The target is a PTS EIIB type-3 domain-containing protein from unclassified Chloroflexota.

Target sequence: MGASADSSAALRVIMVCAGGMSSSLVEGHIRQAAEAVGLALDLRSMSVFELERIDFGLAPAVDVILVAPQVRFLRRSVERRTAPAGIAVLSIEPMDFGMADGEAILHKLLTATGRAPAARA

Starting minibinder: SRRFSDAEADAALRELKSLMRSVLNLVPPGERVRRAERAARSFRRKYEDDPRDARELADAFVEEVRRQA

Modelled complex:
């Protein structure tokens, strides 16, 4: 089974970040971009320590982990943690994060998962 | 500012996870955040020039202790 077995279900995304106002703004802009194209999105932000407490065998499937640029030094550790579950790990480009470009980040998500936006977009 | 290598990130994460277990198991609830802040400062002092990656990880560590306290 691939990373997303049911493409009609919400795309489940975790953003690993440092927190604060910048992360909240980016998170909101990604949600707004998803809403604009009719994509069902389940997006949560968390620290690496919160991520460590998730049992990916028991929790709902996660399709993608986004790694914010402030914590990109953790990307390899995140990949190692999540590889057994087959979860894609993507870095958010510093420019996209700094500009809070939710559309660019969403495009990266859709490209990586093979999901298409709803027809009304 | 200097970035952690993958090996440094792994070692730093293991160290702080071990410290978190120690704080949560050995420190009374009302003292945990202050003890975590002290541990975080000691952790950061090990790195010359206080690199951004060490600061980010130390801050996340304290905040997680606060969340669990």
């Amino acid at each position: 089974m691939g990373a997303s077995a049911d493409s009609s279900a919400a795309l489940r995304v975790i953003m690993v970040c440092a927190g604060g106002m910048s992360s909240s703004l980016v998170e909101g802009h990604i949600r707004q971009a998803a809403e604009a194209v009719g994509l069902a999105l389940d997006l949560r932000s968390m620290s690496v320590f919160e991520l460590e407490r998730i049992d990916f065998g028991l929790a709902p499937a996660v399709d993608v982990i986004l790694v914010a640029p402030q914590v990109r030094f953790l990307r390899r550790s995140v990949e190692r943690r999540t590889a057994p579950a087959g979860i894609a790990v993507l870095s958010i480009e510093p420019m996209d994060f700094g500009m809070a470009d939710g559309e660019a980040i969403l495009h990266k998500l859709l490209t990586a998962t093979g999901r298409a936006p709803a027809a009304r977009a | 500012s200097r970035r952690f290598s993958d090996a440094e990130a792994d070692a730093a994460l293991r160290e702080l996870k071990s410290l978190m277990r120690s704080v949560l198991n050995l420190v009374p609830p009302g003292e945990r955040v202050r003890r975590a802040e002290r541990a975080a400062r000691s952790f950061r002092r090990k790195y010359e020039d206080d690199p951004r990656d060490a600061r980010e990880l130390a801050d996340a560590f304290v905040e997680e202790v606060r969340r669990q306290a």

All structures and binding effects described here were computed, not observed in experiments.

## Variant 1: A9K and E64R

Swapping the binder's A9 and E64 together, as A9K and E64R, was expected to hurt badly. The variant had no reliable bound structure. A9 had rested against the target's F73, and E64 had touched F49 and formed a salt bridge with R53. Lysine may have crowded F73, or arginine may have repelled R53, but the two effects could not be separated.

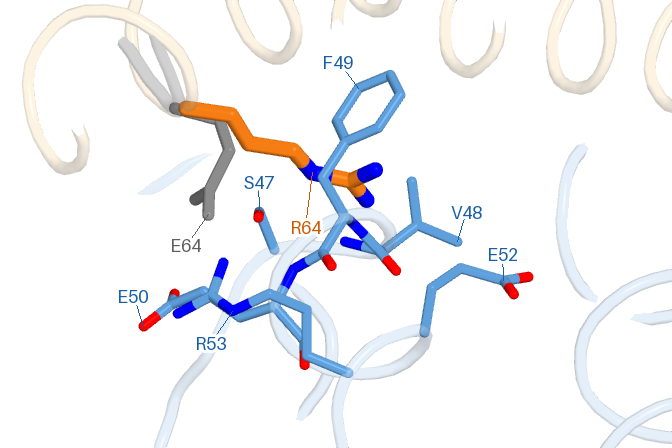
E64R overlaid on the earlier pose near target F49, E50 and R53, with the old side chain gray, the new one orange and target residues blue. These views use one predicted model apiece and draw its polar contacts as dashes; the text goes by what most predictions agree on, which may be fewer bonds.

## Variant 2: F61I

F61I, in the binder's third helix, was also expected to hurt greatly. F61 had packed against the target's F49, and with isoleucine the complex could not be modelled confidently. A smaller, branched side chain probably could not replace the aromatic ring.

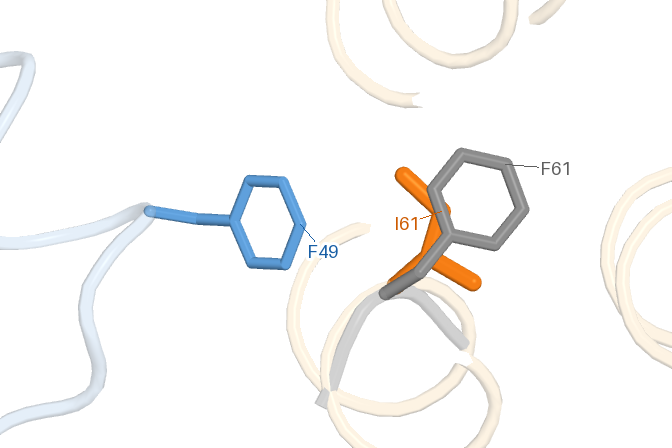
F61I overlaid on the earlier pose beside target F49.

## Variant 3: F4I

With F4I, in the binder's opening loop, binding was expected to suffer heavily. Phenylalanine had lain against the target's F73, while isoleucine left the binder's placement uncertain. This suggested that being hydrophobic was not enough here.

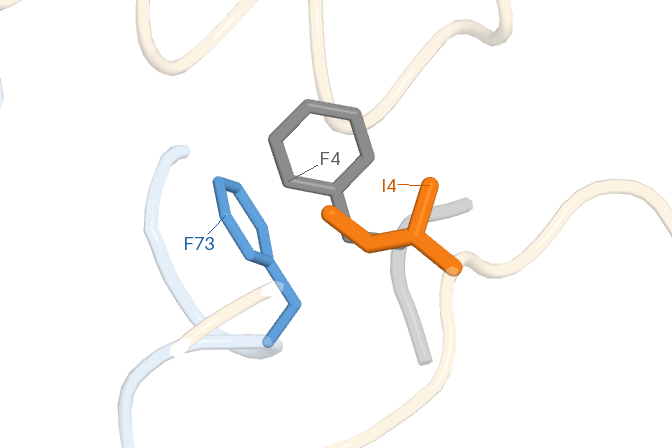
F4I beside target F73.

## Variant 4: E31Q

E31Q, in the binder's second helix, was expected to help, and it became the incumbent, the best design so far. Neither side chain touched the target consistently. Elsewhere, binder E64 began to pack against target E50, but the contacts offered no clear explanation for the gain.

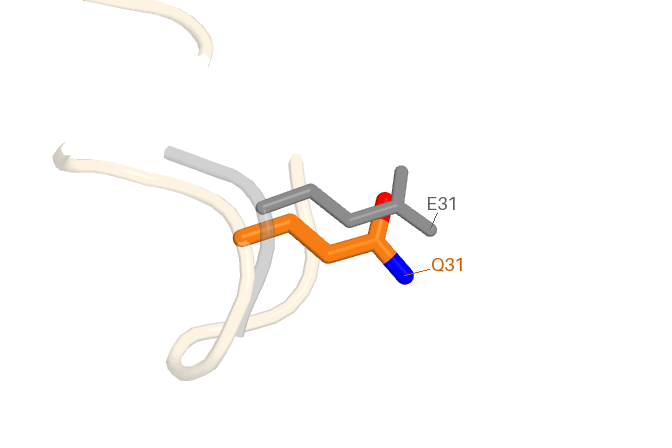
E31Q, with no target residue close enough to draw.

## Variant 5: F4M

On the new incumbent, F4M was expected to hurt a great deal. Methionine still reached the target's F73, although binder E64 lost its packing against E50. Since isoleucine had also fared poorly, F73 may prefer a flat aromatic partner at this position.

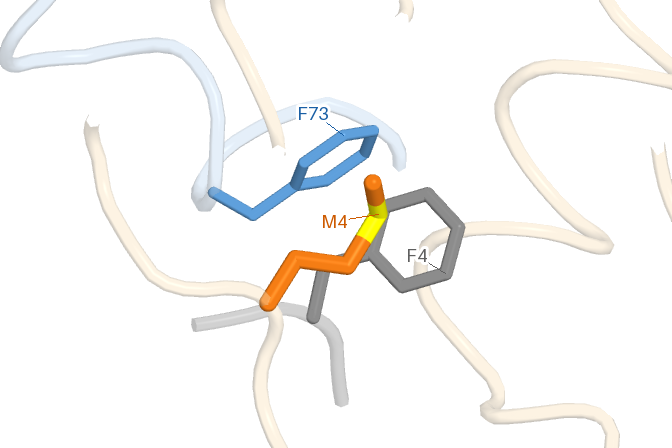
F4M next to target F73.

## Variant 6: R3P and K17L

Together, R3P and K17L were expected to help, and both were carried forward. In the binder's opening loop, R3 had grazed the target's similarly charged R72, whereas proline made no lasting contact. In the first helix, L17 gave up lysine's salt bridge to target E52 but still packed against F49 and E52. Binder L13 also reached E52. Less repulsion or a more hydrophobic neighbor for F49 could account for the gain.

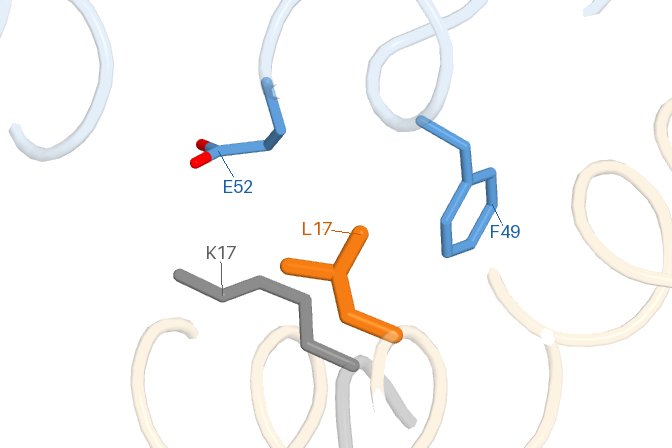
K17L beside target F49 and E52.

## Variant 7: M20V

M20V, further along the binder's first helix, was expected to hurt sharply. Both residues touched the target's F49, so no lost contact explained the drop. Valine is shorter and less suited to helices, and it may have fitted the ring less snugly.

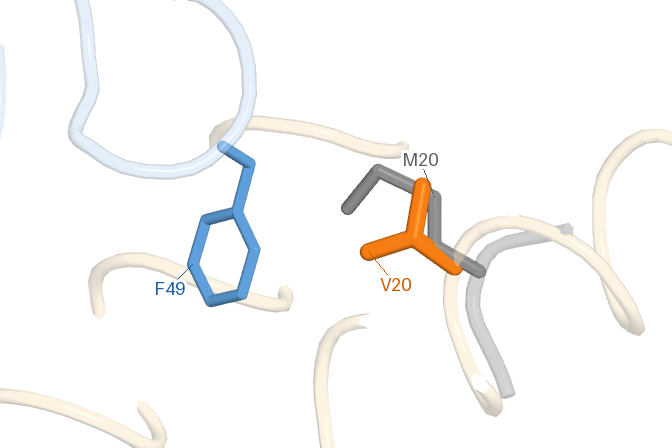
M20V alongside target F49.

## Variant 8: L57V and E64R

Pairing L57V with E64R in the binder's third helix was expected to hurt severely. No dependable binding arrangement emerged. L57 had spanned the target's F49 and F73, while E64 had touched F49 and hydrogen-bonded to S47. Valine may have been too short to span both rings. E64R had now appeared in two large setbacks, though never alone.

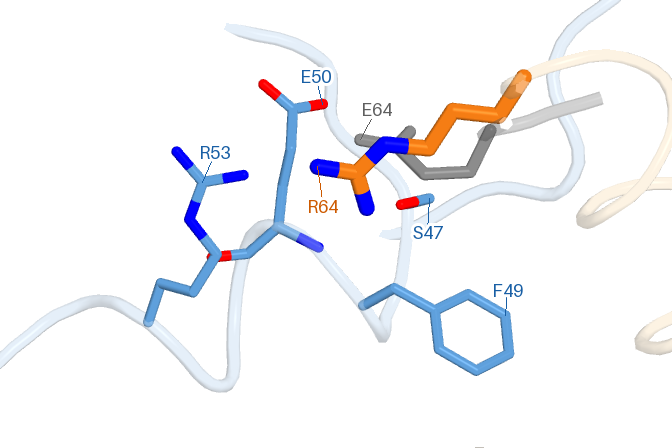
E64R overlaid on the earlier pose near target S47, F49, E50 and R53.

## Variant 9: A60L

A60L, in the same helix, was expected to help and gave a new incumbent. Alanine had only brushed the target's F49, but leucine packed against both F49 and A18, and binder L57 gained contact with target L74. Filling spare room with a hydrophobic side chain apparently outweighed two losses, L13's contact with E52 and E64's hydrogen bond to S47.

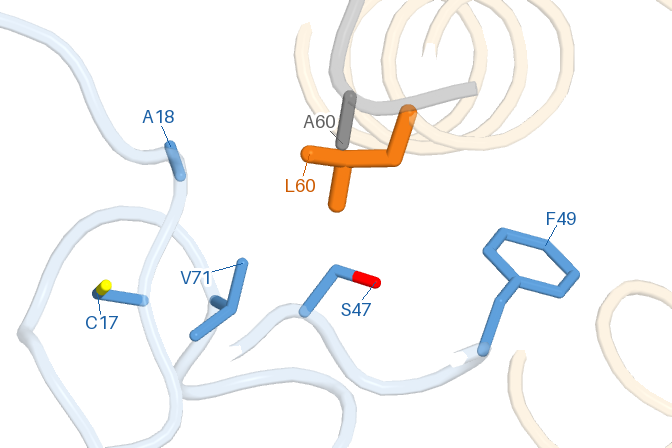
A60L among target C17, A18, S47, F49 and V71.

## Variant 10: E64N

Changed on its own, E64N was expected to hurt. The binder's glutamate had sat between opposite target charges, close to E50 and salt-bridged to R53. Asparagine kept the F49 contact, removed the like-charge pairing and hydrogen-bonded to S47. That seemed too little to make up for losing hold of R53.

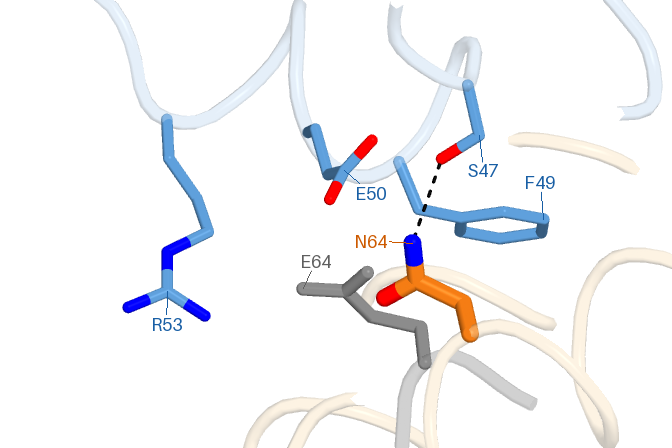
E64N near target S47, F49, E50 and R53.

## Variant 11: L60Y

L60Y was expected to hurt considerably. Tyrosine kept leucine's contacts with target A18 and F49, added S47, V48 and V71, and hydrogen-bonded to the backbone of C17 and V48. Binder L13 gained L74, and E64 regained its bond to S47. However, L13 and L57 both lost F49, and L57 lost L74. The bulky ring probably won its contacts by disturbing more valuable packing.

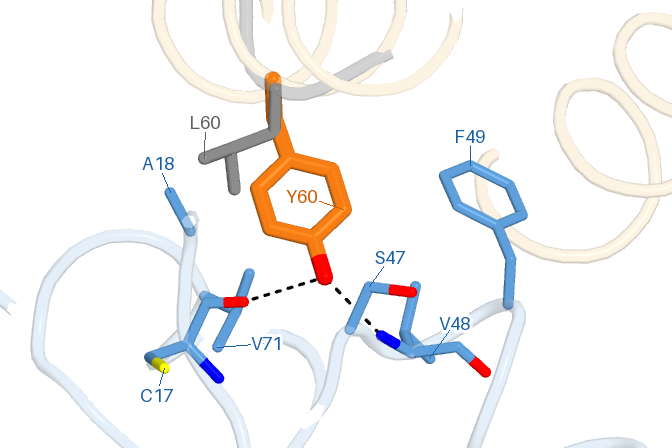
L60Y near target C17, A18, V48 and F49, with the old binder overlaid on the new pose.

## Variant 12: E56D

Shortening a side chain in the binder's third helix with E56D was expected to hurt. Glutamate had skimmed the target's A18, Q70 and V71, while aspartate only skimmed Q70, and binder L13 picked up L74. Such faint contacts explained little, though aspartate's poorer fit in helices may have mattered.

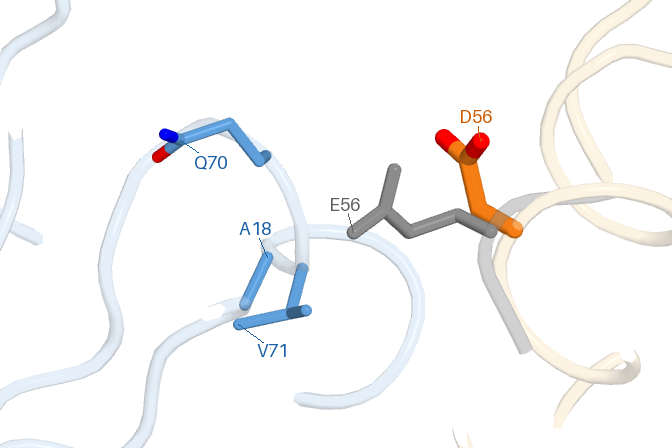
E56D near target A18, Q70 and V71.

## Variant 13: L13F and L16R

L13F and L16R, both in the binder's first helix, were together expected to hurt badly. The variant could not be placed on the target with confidence. Both leucines had packed against the target's F49, and L13 had also touched V48. Extra bulk, a charge in this hydrophobic cluster, or both may have disrupted the fit.

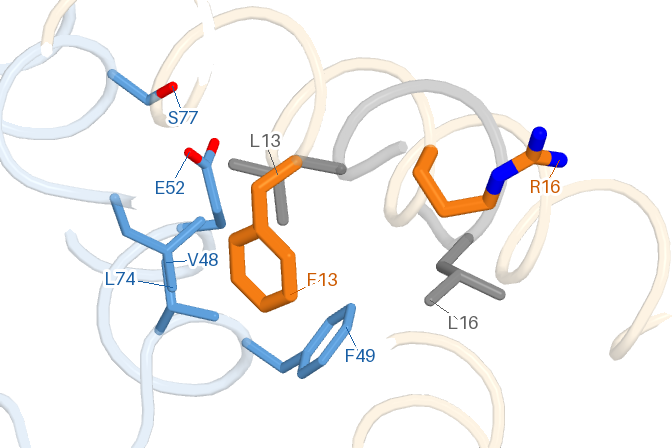
L13F and L16R overlaid on the earlier pose near target V48, F49 and E52.

## Variant 14: E56S and R67I

The combination of E56S and R67I was expected to hurt. Serine traded glutamate's glancing contacts for packing against target F73, and binder E64 recovered its hydrogen bond to S47. Near the end of the third helix, isoleucine lost R67's packing and salt bridge with target E50. That loss was a plausible cause, although neither swap was tested alone.

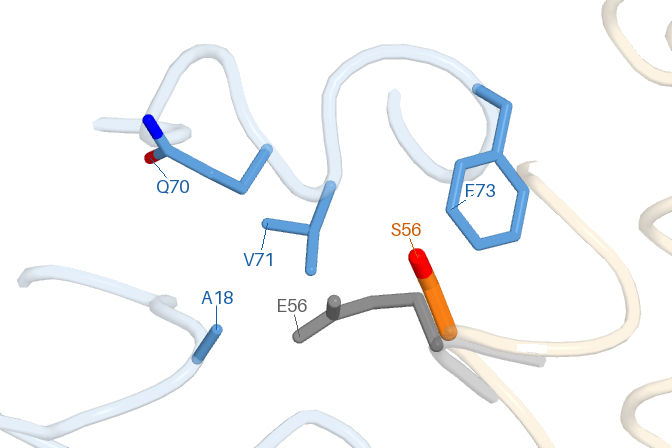
E56S near target A18, Q70, V71 and F73.

## Variant 15: F4M and R52D

Binding was expected to suffer when F4M was paired with R52D. Methionine again kept the contact with target F73. Binder R52 had been near the target's positively charged R72, and aspartate ended that repulsion without making a stable contact. The drop was milder than for F4M alone, but the incumbent had since changed, so R52D could not be credited.

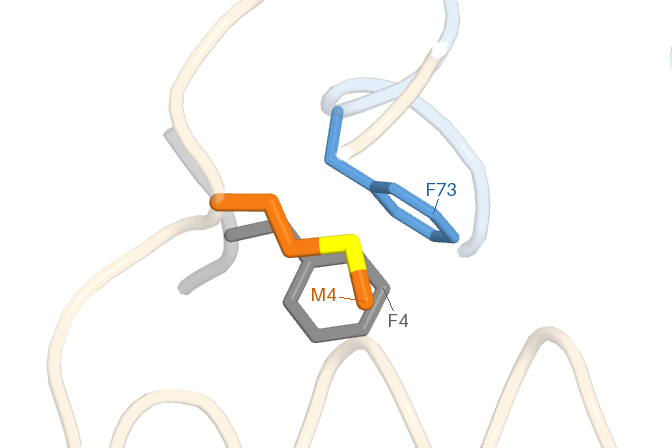
F4M beside target F73.

## Variant 16: E56T and E64Y

E56T with E64Y was expected to help, and the pair was kept. Threonine replaced glutamate's light contacts with packing against target F73. Tyrosine packed against F49, E50 and R53 and hydrogen-bonded to R53. Unlike asparagine, it held on to R53 while removing the negative charge beside E50. Either swap, or both, may have supplied the gain.

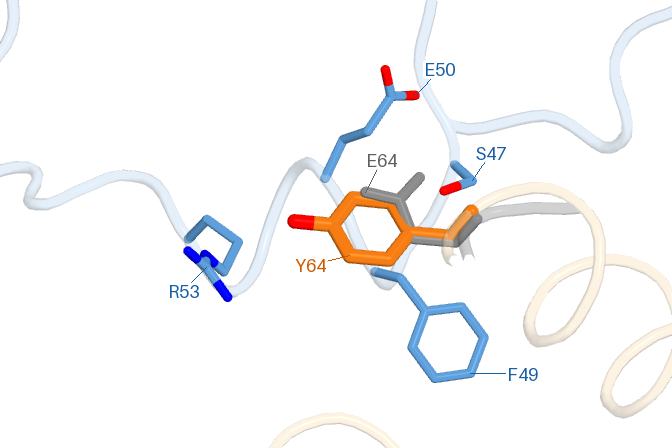
E64Y near target S47, F49, E50 and R53.

## The overall best design

Variant 16 was the best design, carrying R3P, K17L, E31Q, E56T, A60L and E64Y. It was expected to bind far better than the starting minibinder, and its interface was modelled with confidence.

Final sequence: SRPFSDAEADAALRELLSLMRSVLNLVPPGQRVRRAERAARSFRRKYEDDPRDARTLADLFVEYVRRQA

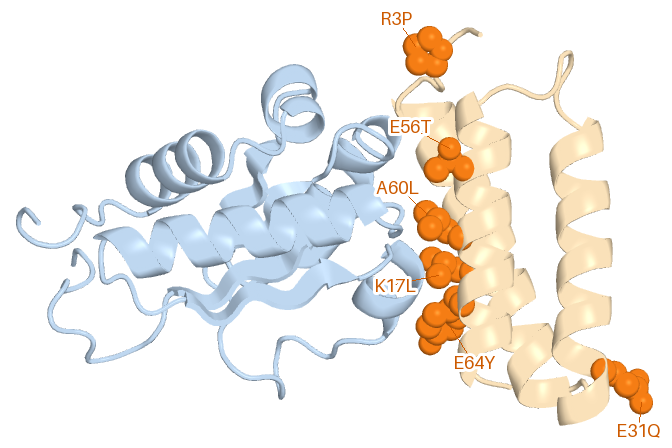
The final complex, with the target pale blue, the binder pale orange and side chains that differ from the start shown as orange spheres.

## What this target wants

The predictions favored close packing around two target rings, F49 and F73. Binder L13, L16, L17, M20, L57, L60, F61 and Y64 surrounded F49, while F4, A9, D53, T56 and L57 met F73. Shape mattered as well as hydrophobicity: the models preferred phenylalanine at 4 and 61, methionine over valine at 20, and leucine over both alanine and tyrosine at 60.

Around this core, the favored design paired binder D10 with target R80 and binder R67 with target E50, and rested D6 against R76. Position 64 seemed to need a side chain that engages R53, as glutamate and tyrosine did. Leucine at 17, threonine at 56 and tyrosine at 64 were each favored only as part of a pair.

The predictions argued against replacing the core phenylalanines or methionine with smaller branched residues, against aspartate at 56, and against bulk that pulls neighbors off F49. They also disfavored positive charges at 9, 16 and 64, though that evidence came only from double swaps.